Student: How does a binder cover exposed hydrophobic side chains while accommodating the charges around them? That is the problem at this site on a PadR family transcriptional regulator from Micrococcales.

The target sequence is: MLPLVVLQLIQQEESYGYELVERLTALDLEVSTGLVYPVLNRLERDSLVTTFSRSSPSGPPRKYFALTDAGEIALAVARHQWEQTATAVSEAIELERQ

The starting minibinder is: SDSEKLRNYYKDAEKQFIKIVIKYEALGKNVLKEAKKDLTKVFKKLRKKHLKDVKSKDSKVYKKANKIEKIFLDALKVYLN

A model of the two together, with the target as the first chain:
């Protein structure tokens, strides 16, 4: 679940690790750095994300994450699996019969 | 309306399901039984929060809540194997 949410956030906008923690908190998912960084490291080791450094005008360089082609495929597979659950619930709600 | 209450229940239940899966996937193996217990407890709280005024008016809402809860409880196997 957390890898799915992380991949989706990176697809929407490339991010550095602490920014992803903040974006998860904004989704009300309150996930610690201790859970997020191991996920990012695993995604990088599995070649689902790649990294690059981006300098800032007044601060240290930041390590950004971007999806690879394999990462896009993995995200699409994981979203499809989630959508099966979401479809089942939607059908249960829309069947307002006796 | 009762349909709006059920939709709010569903939205909250989905968020809580995501939180529970994240919690238990971080804890490792053989967590499914505890995750089901925790999620069942959460669903009882969500019924009180969103559906407390419905029970005397429309039993269809509770039947749909039962279906939603069963779907999410069964879905834990997909993520917490």
């Amino acid at each position: 679940m957390l890898p799915l949410v992380v991949l989706q956030l990176i697809q929407q906008e490339e991010s550095y690790g602490y920014e992803l923690v903040e974006r998860l908190t904004a989704l009300d998912l309150e996930v610690s750095t201790g859970l997020v960084y191991p996920v990012l490291n695993r995604l990088e080791r599995d070649s689902l994300v790649t990294t690059f450094s981006r300098s800032s005008p007044s601060g240290p360089p930041r390590k950004y994450f971007a999806l690879t082609d394999a990462g896009e495929i993995a995200l699409a597979v994981a979203r499809h699996q989630w959508e099966q659950t979401a479809t089942a619930v939607s059908e249960a709600i829309e069947l307002e019969r006796q | 309306s009762d349909s709006e209450k059920l939709r709010n229940y569903y939205k909250d239940a989905e968020k809580q399901f995501i939180k529970i899966v994240i919690k238990y996937e971080a804890l490792g193996k053989n967590v499914l039984k505890e995750a089901k217990k925790d999620l069942t407890k959460v669903f009882k709280k969500l019924r009180k929060k969103h559906l407390k005024d419905v029970k005397s008016k429309d039993s269809k809402v509770y039947k749909k809540a039962n279906k939603i809860e069963k779907i999410f409880l069964d879905a834990l196997k997909v993520y917490l194997n």

Tutor: The binder's first and third helices face target M1, L29, W82, V89 and I93, with acidic D28 and E96 nearby. All structures and outcomes here are predictions, with no measured affinity behind them.

Student: Binder Y79, in helix 3, rests against target M1. Is Y79R predicted to improve on the starting design?

Tutor: No, it is a large step backward. No reliable binding arrangement emerges, perhaps because a flexible, charged arginine cannot replace an aromatic ring against methionine.

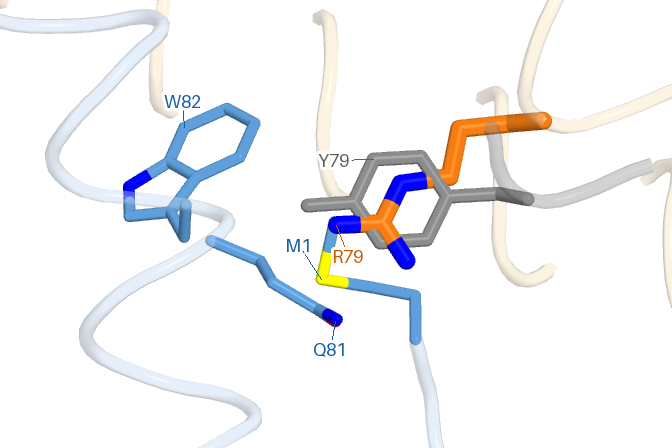
Y79R near target M1, Q81 and W82, with the old side chain gray, the new one orange and target residues blue. Each close-up shows one of several predicted models, with close polar atoms joined by dashes; only those that persist from model to model count as bonds in the text.

Student: I68, in helix 3, touches target V89 and I93. Does I68V weaken or strengthen the association?

Tutor: It strengthens the predicted association, and this variant becomes the parent sequence, the base for further edits. Valine keeps both contacts, so they don't explain the gain; a smaller hydrophobic group may fit more comfortably.

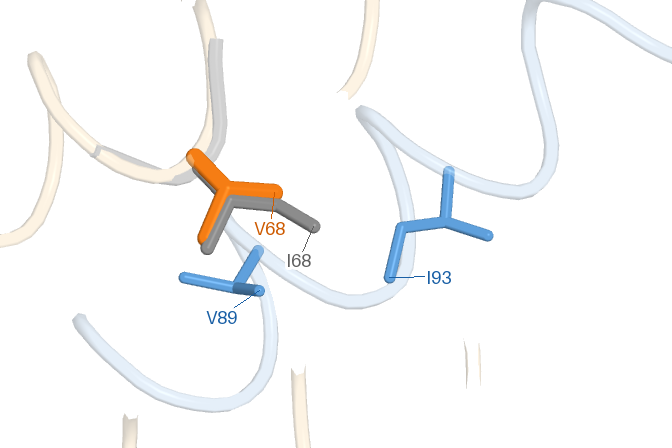
I68V beside target V89 and I93.

Student: In helix 1, Y10 meets target V89 and I93, and I18 meets M1, L29 and W82. In helix 3, V78 meets target Q81. Do Y10I, I18A and V78Q together weaken or strengthen binding?

Tutor: They greatly weaken predicted binding. I10 keeps its partners and Q78 hydrogen-bonds to target Q81, but A18 reaches only M1. Lost hydrophobic coverage is a plausible cause, though no edit is isolated.

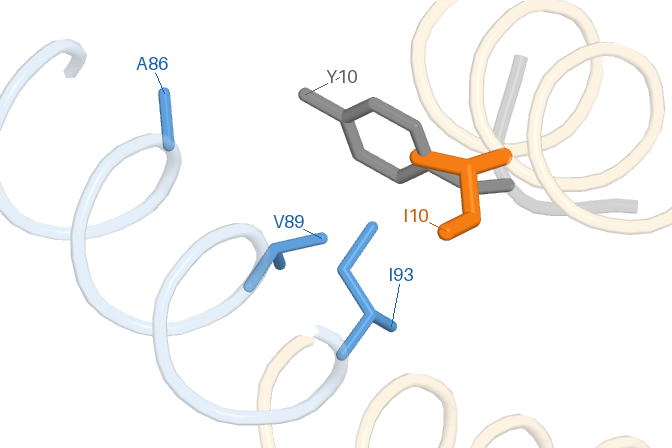
Y10I beside target A86, V89 and I93.

Student: A26, in helix 1, touches target L35. In helix 3, K64 touches target I93 and E96 and hydrogen-bonds to the I93 backbone, while V68 meets V89 and I93. Does combining A26I, K64N and V68E reduce the binder's hold?

Tutor: Yes, the modelled hold is sharply reduced, with no dependable placement. Putting glutamate against hydrophobic residues could be costly, but either accompanying edit might contribute.

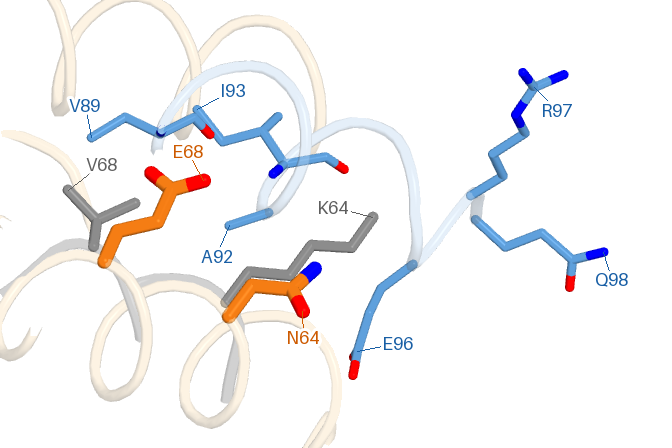
K64N and V68E overlaid on the parent's pose, near target V89, A92, I93 and E96.

Student: V78 lies against target Q81. Were the binder to carry V78N, how would it fare?

Tutor: Likely on par with the parent sequence, which stays. Asparagine still touches Q81, whose polar side chain may tolerate either neighbor. Elsewhere, binder K15 loses its salt bridge to target D28.

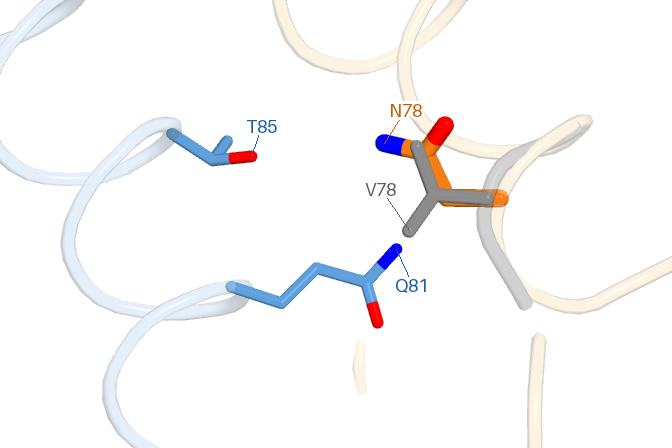
V78N beside target Q81 and T85.

Student: The binder's own L27, in helix 1, has no lasting target contact. Would swapping in L27A be an upgrade?

Tutor: No, the prediction is more of a wash. Alanine also stays clear of the target, which probably explains why.

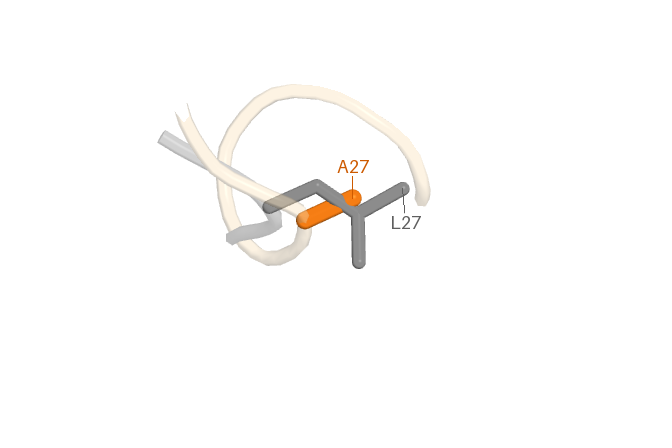
Binder L27A, with no target residue near enough to draw.

Student: I71, in helix 3, sits against target A88 and V89. Is I71D predicted to be an improvement?

Tutor: No, a major step backward, leaving the binder's placement uncertain. Aspartate would presumably have to shed water against a nonpolar surface that offers its charge nothing in return.

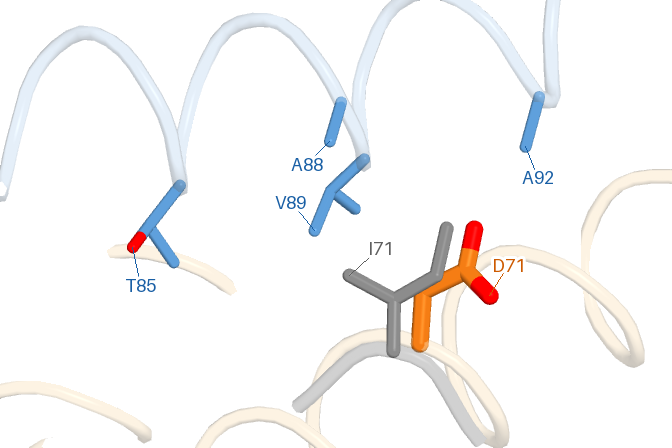
I71D near target T85, A88, V89 and A92.

Student: Its neighbor F72 covers target T85 and V89. Does F72R weaken or strengthen the association?

Tutor: It severely weakens the computed association, and no convincing complex forms. The likely cost is trading a broad hydrophobic ring for a charge that is hard to bury.

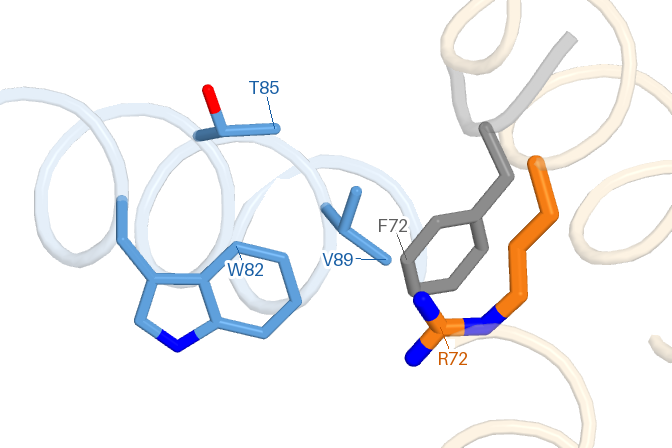
F72R near target W82, T85 and V89.

Student: K15, in helix 1, forms a salt bridge with target D28. Does K15R weaken or strengthen binding?

Tutor: Neither; predicted binding is steady, and the parent sequence keeps lysine. Arginine makes the same bridge, suggesting that either positive group serves.

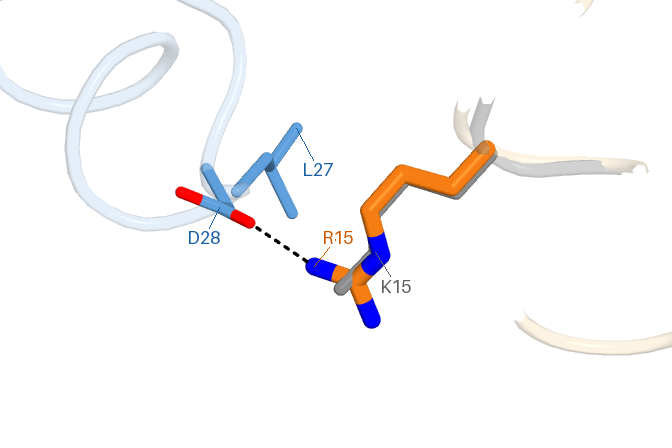
K15R beside target L27 and D28.

Student: I18 spans target M1, L29 and W82. Does I18S alone reduce the hold?

Tutor: Yes, the expected hold is much reduced. Serine only grazes M1, and new contacts from binder F17 to target M1 and binder K64 to target E94 don't compensate. As with the variant containing I18A, a small side chain seems to leave this patch underfilled.

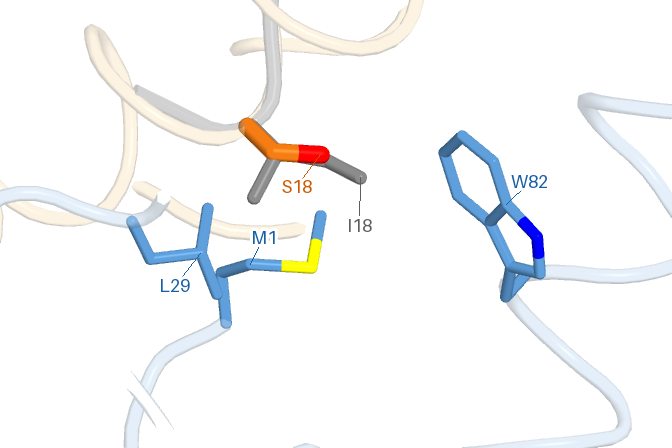
I18S among target M1, L29 and W82.

Student: Returning to Y79, against target M1, how would the binder fare with Y79S?

Tutor: Likely far worse than the parent sequence. Serine makes no persistent contact, and contacts shift elsewhere, with binder V68 losing target I93 and binder F72 losing target T85. Taken with Y79R, this suggests that the ring helps seat helix 3.

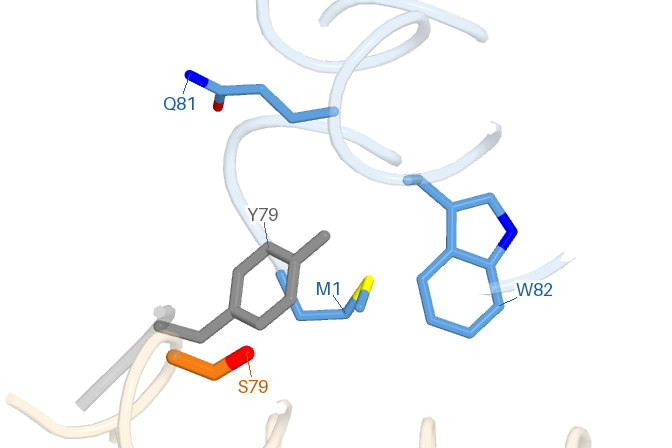
Y79S near target M1, Q81 and W82.

Student: F17, in helix 1, leans on target W82. Suppose someone swaps in F17H. Is that an upgrade?

Tutor: No, a steep predicted downgrade. Histidine still touches W82, so that contact doesn't explain it, although binder K64 loses its hydrogen bond to target I93. A smaller, more polar ring may suit tryptophan less well.

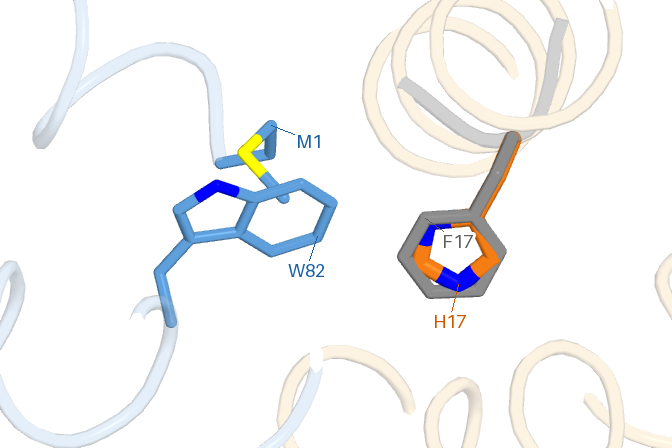
F17H beside target M1 and W82.

Student: In helix 3, K60 brushes target E96, I71 meets A88 and V89, and F72 meets T85 and V89. Is the variant with K60E, I71P and F72M predicted to be an improvement?

Tutor: No, a long step backward, without a trustworthy bound structure. Proline could disrupt the helix, methionine lacks the ring, and glutamate might repel target E96, but their effects can't be separated.

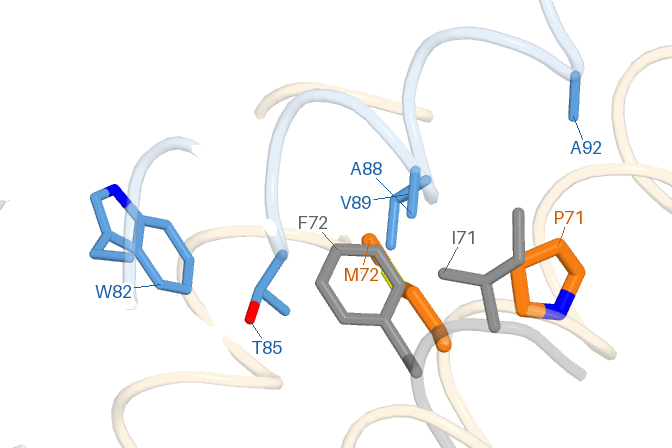
I71P and F72M near target W82, T85, A88 and V89.

Student: E14, in helix 1, touches target W82. Does E14V weaken or strengthen the association?

Tutor: It strengthens the modelled association, so E14V joins I68V in the parent sequence. Valine still touches W82, while binder V68 loses contact with target I93. A nonpolar side chain probably suits the indole ring better than a carboxylate does.

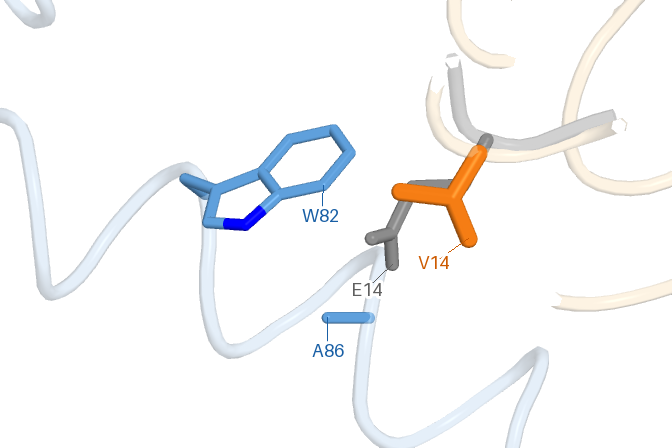
E14V beside target W82 and A86.

Student: F17 contacts target W82, I22 in helix 1 contacts target M1 and L2, and F72 contacts target T85 and V89. Do F17D, I22Y and F72D weaken or strengthen binding?

Tutor: They drastically weaken predicted binding, and the binder finds no clear position. Replacing both rings with charges plausibly undermines the packing, consistent with F17H and F72R. The effect of I22Y itself is unknown.

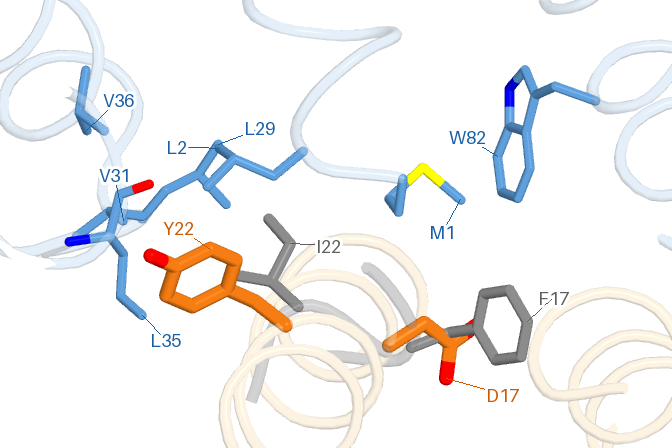
I22Y and F17D overlaid on the parent's pose, near target M1, L2, L29 and W82.

Student: V78 still touches target Q81. With V14 now present, does V78N reduce the hold?

Tutor: No, the computed hold is essentially unaffected, and the edit is not kept. Asparagine skims target Q81 and T85, again suggesting a tolerant position. Added contacts with target E94 and L95 elsewhere bring no evident gain.

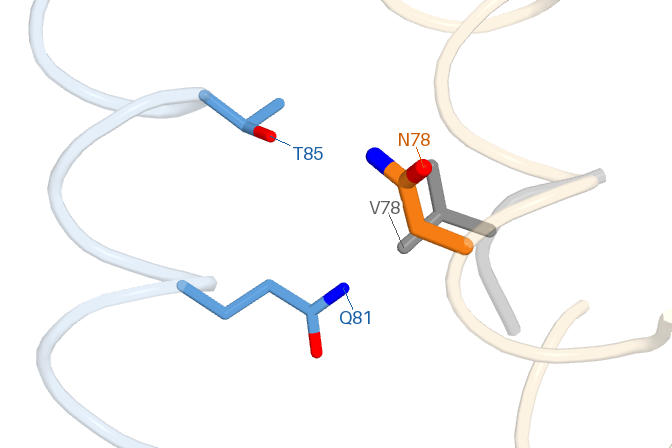
V78N with target Q81 and T85.

Student: K33, in helix 2, has no stable contact with the target. How would a binder carrying K33D fare?

Tutor: Likely level with the parent sequence, which is unchanged. Aspartate doesn't engage the target either, so the charge reversal is probably too remote to matter.

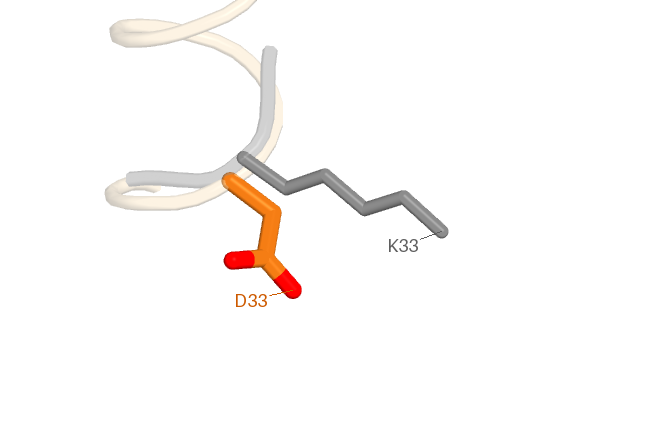
K33D, with no target residue within drawing range.

Student: Y10 touches target V89 and I93, D38 in helix 2 has no regular target partner, and V78 touches target Q81. Would Y10E, D38E and V78N together be an upgrade?

Tutor: Yes, a predicted upgrade, and all three enter the parent sequence. E10 keeps both partners, perhaps through its methylene groups, E38 stays off the interface, and N78 touches Q81. These contacts don't explain the gain. V78N alone is neutral, and no single edit can take the credit.

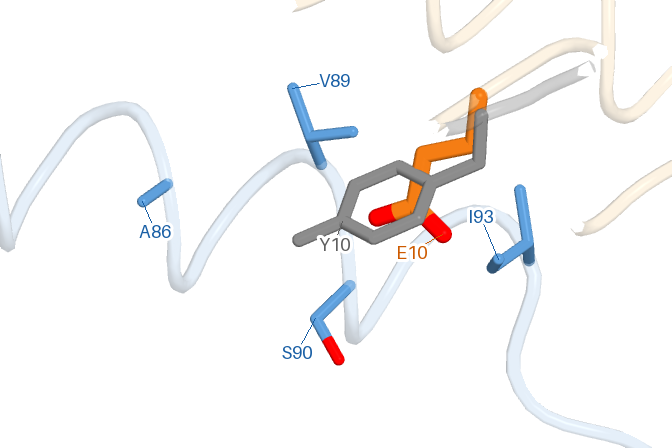
Y10E near target A86, V89, S90 and I93.

Student: K64 now rests on target I93. Is K64L predicted to be an improvement?

Tutor: No, a step backward. Leucine touches target E96 instead of I93. Lysine may suit this spot because it offers both a hydrocarbon stem and a positive tip near acidic residues.

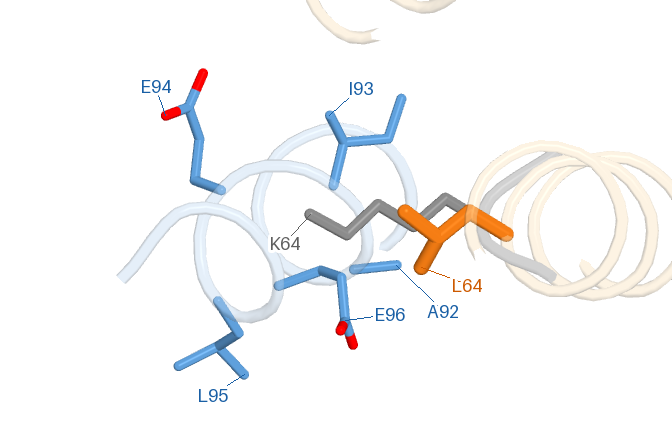
K64L near target A92, I93, E94, L95 and E96.

Student: Which design comes out best overall?

Tutor: The one carrying Y10E, E14V, D38E, I68V and V78N. It is predicted to bind far better than the start, with a confidently modelled interface.

Its sequence is: SDSEKLRNYEKDAVKQFIKIVIKYEALGKNVLKEAKKELTKVFKKLRKKHLKDVKSKDSKVYKKANKVEKIFLDALKNYLN

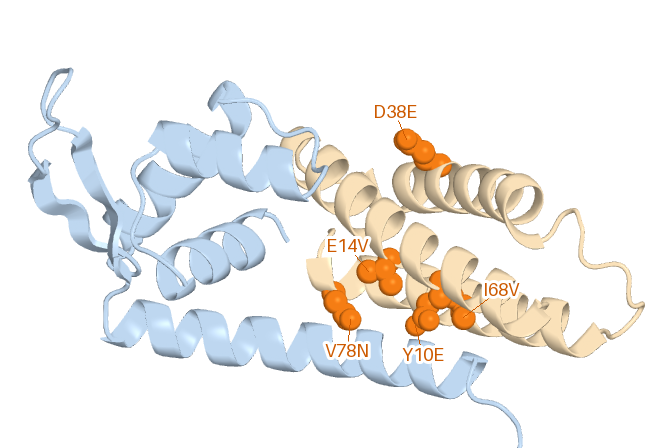
The final complex, with the target pale blue, the binder pale orange and side chains that differ from the start as orange spheres.

Student: So what does this target want from a binder?

Tutor: The predictions favor a well-fitted hydrophobic face. Around target M1, L29 and W82, that means nonpolar V14, bulky aliphatic I18, and aromatic F17 and Y79 on the binder. Along target T85, A88, V89 and I93, it means compact V68 beside I71 and F72.

At the margins, they favor lysine over leucine at binder position 64 and accept lysine or arginine at 15, valine or asparagine at 78, and glutamate at 10, at least with its accompanying edits. Binder K19 pairs with target D28, and binder E25 hydrogen-bonds to the backbone of target M1 and L2, though no variant tests their value.

The predictions argue against charges at binder positions 71, 72 and 79, small polar residues at 18 and 79, and even a more polar ring at 17.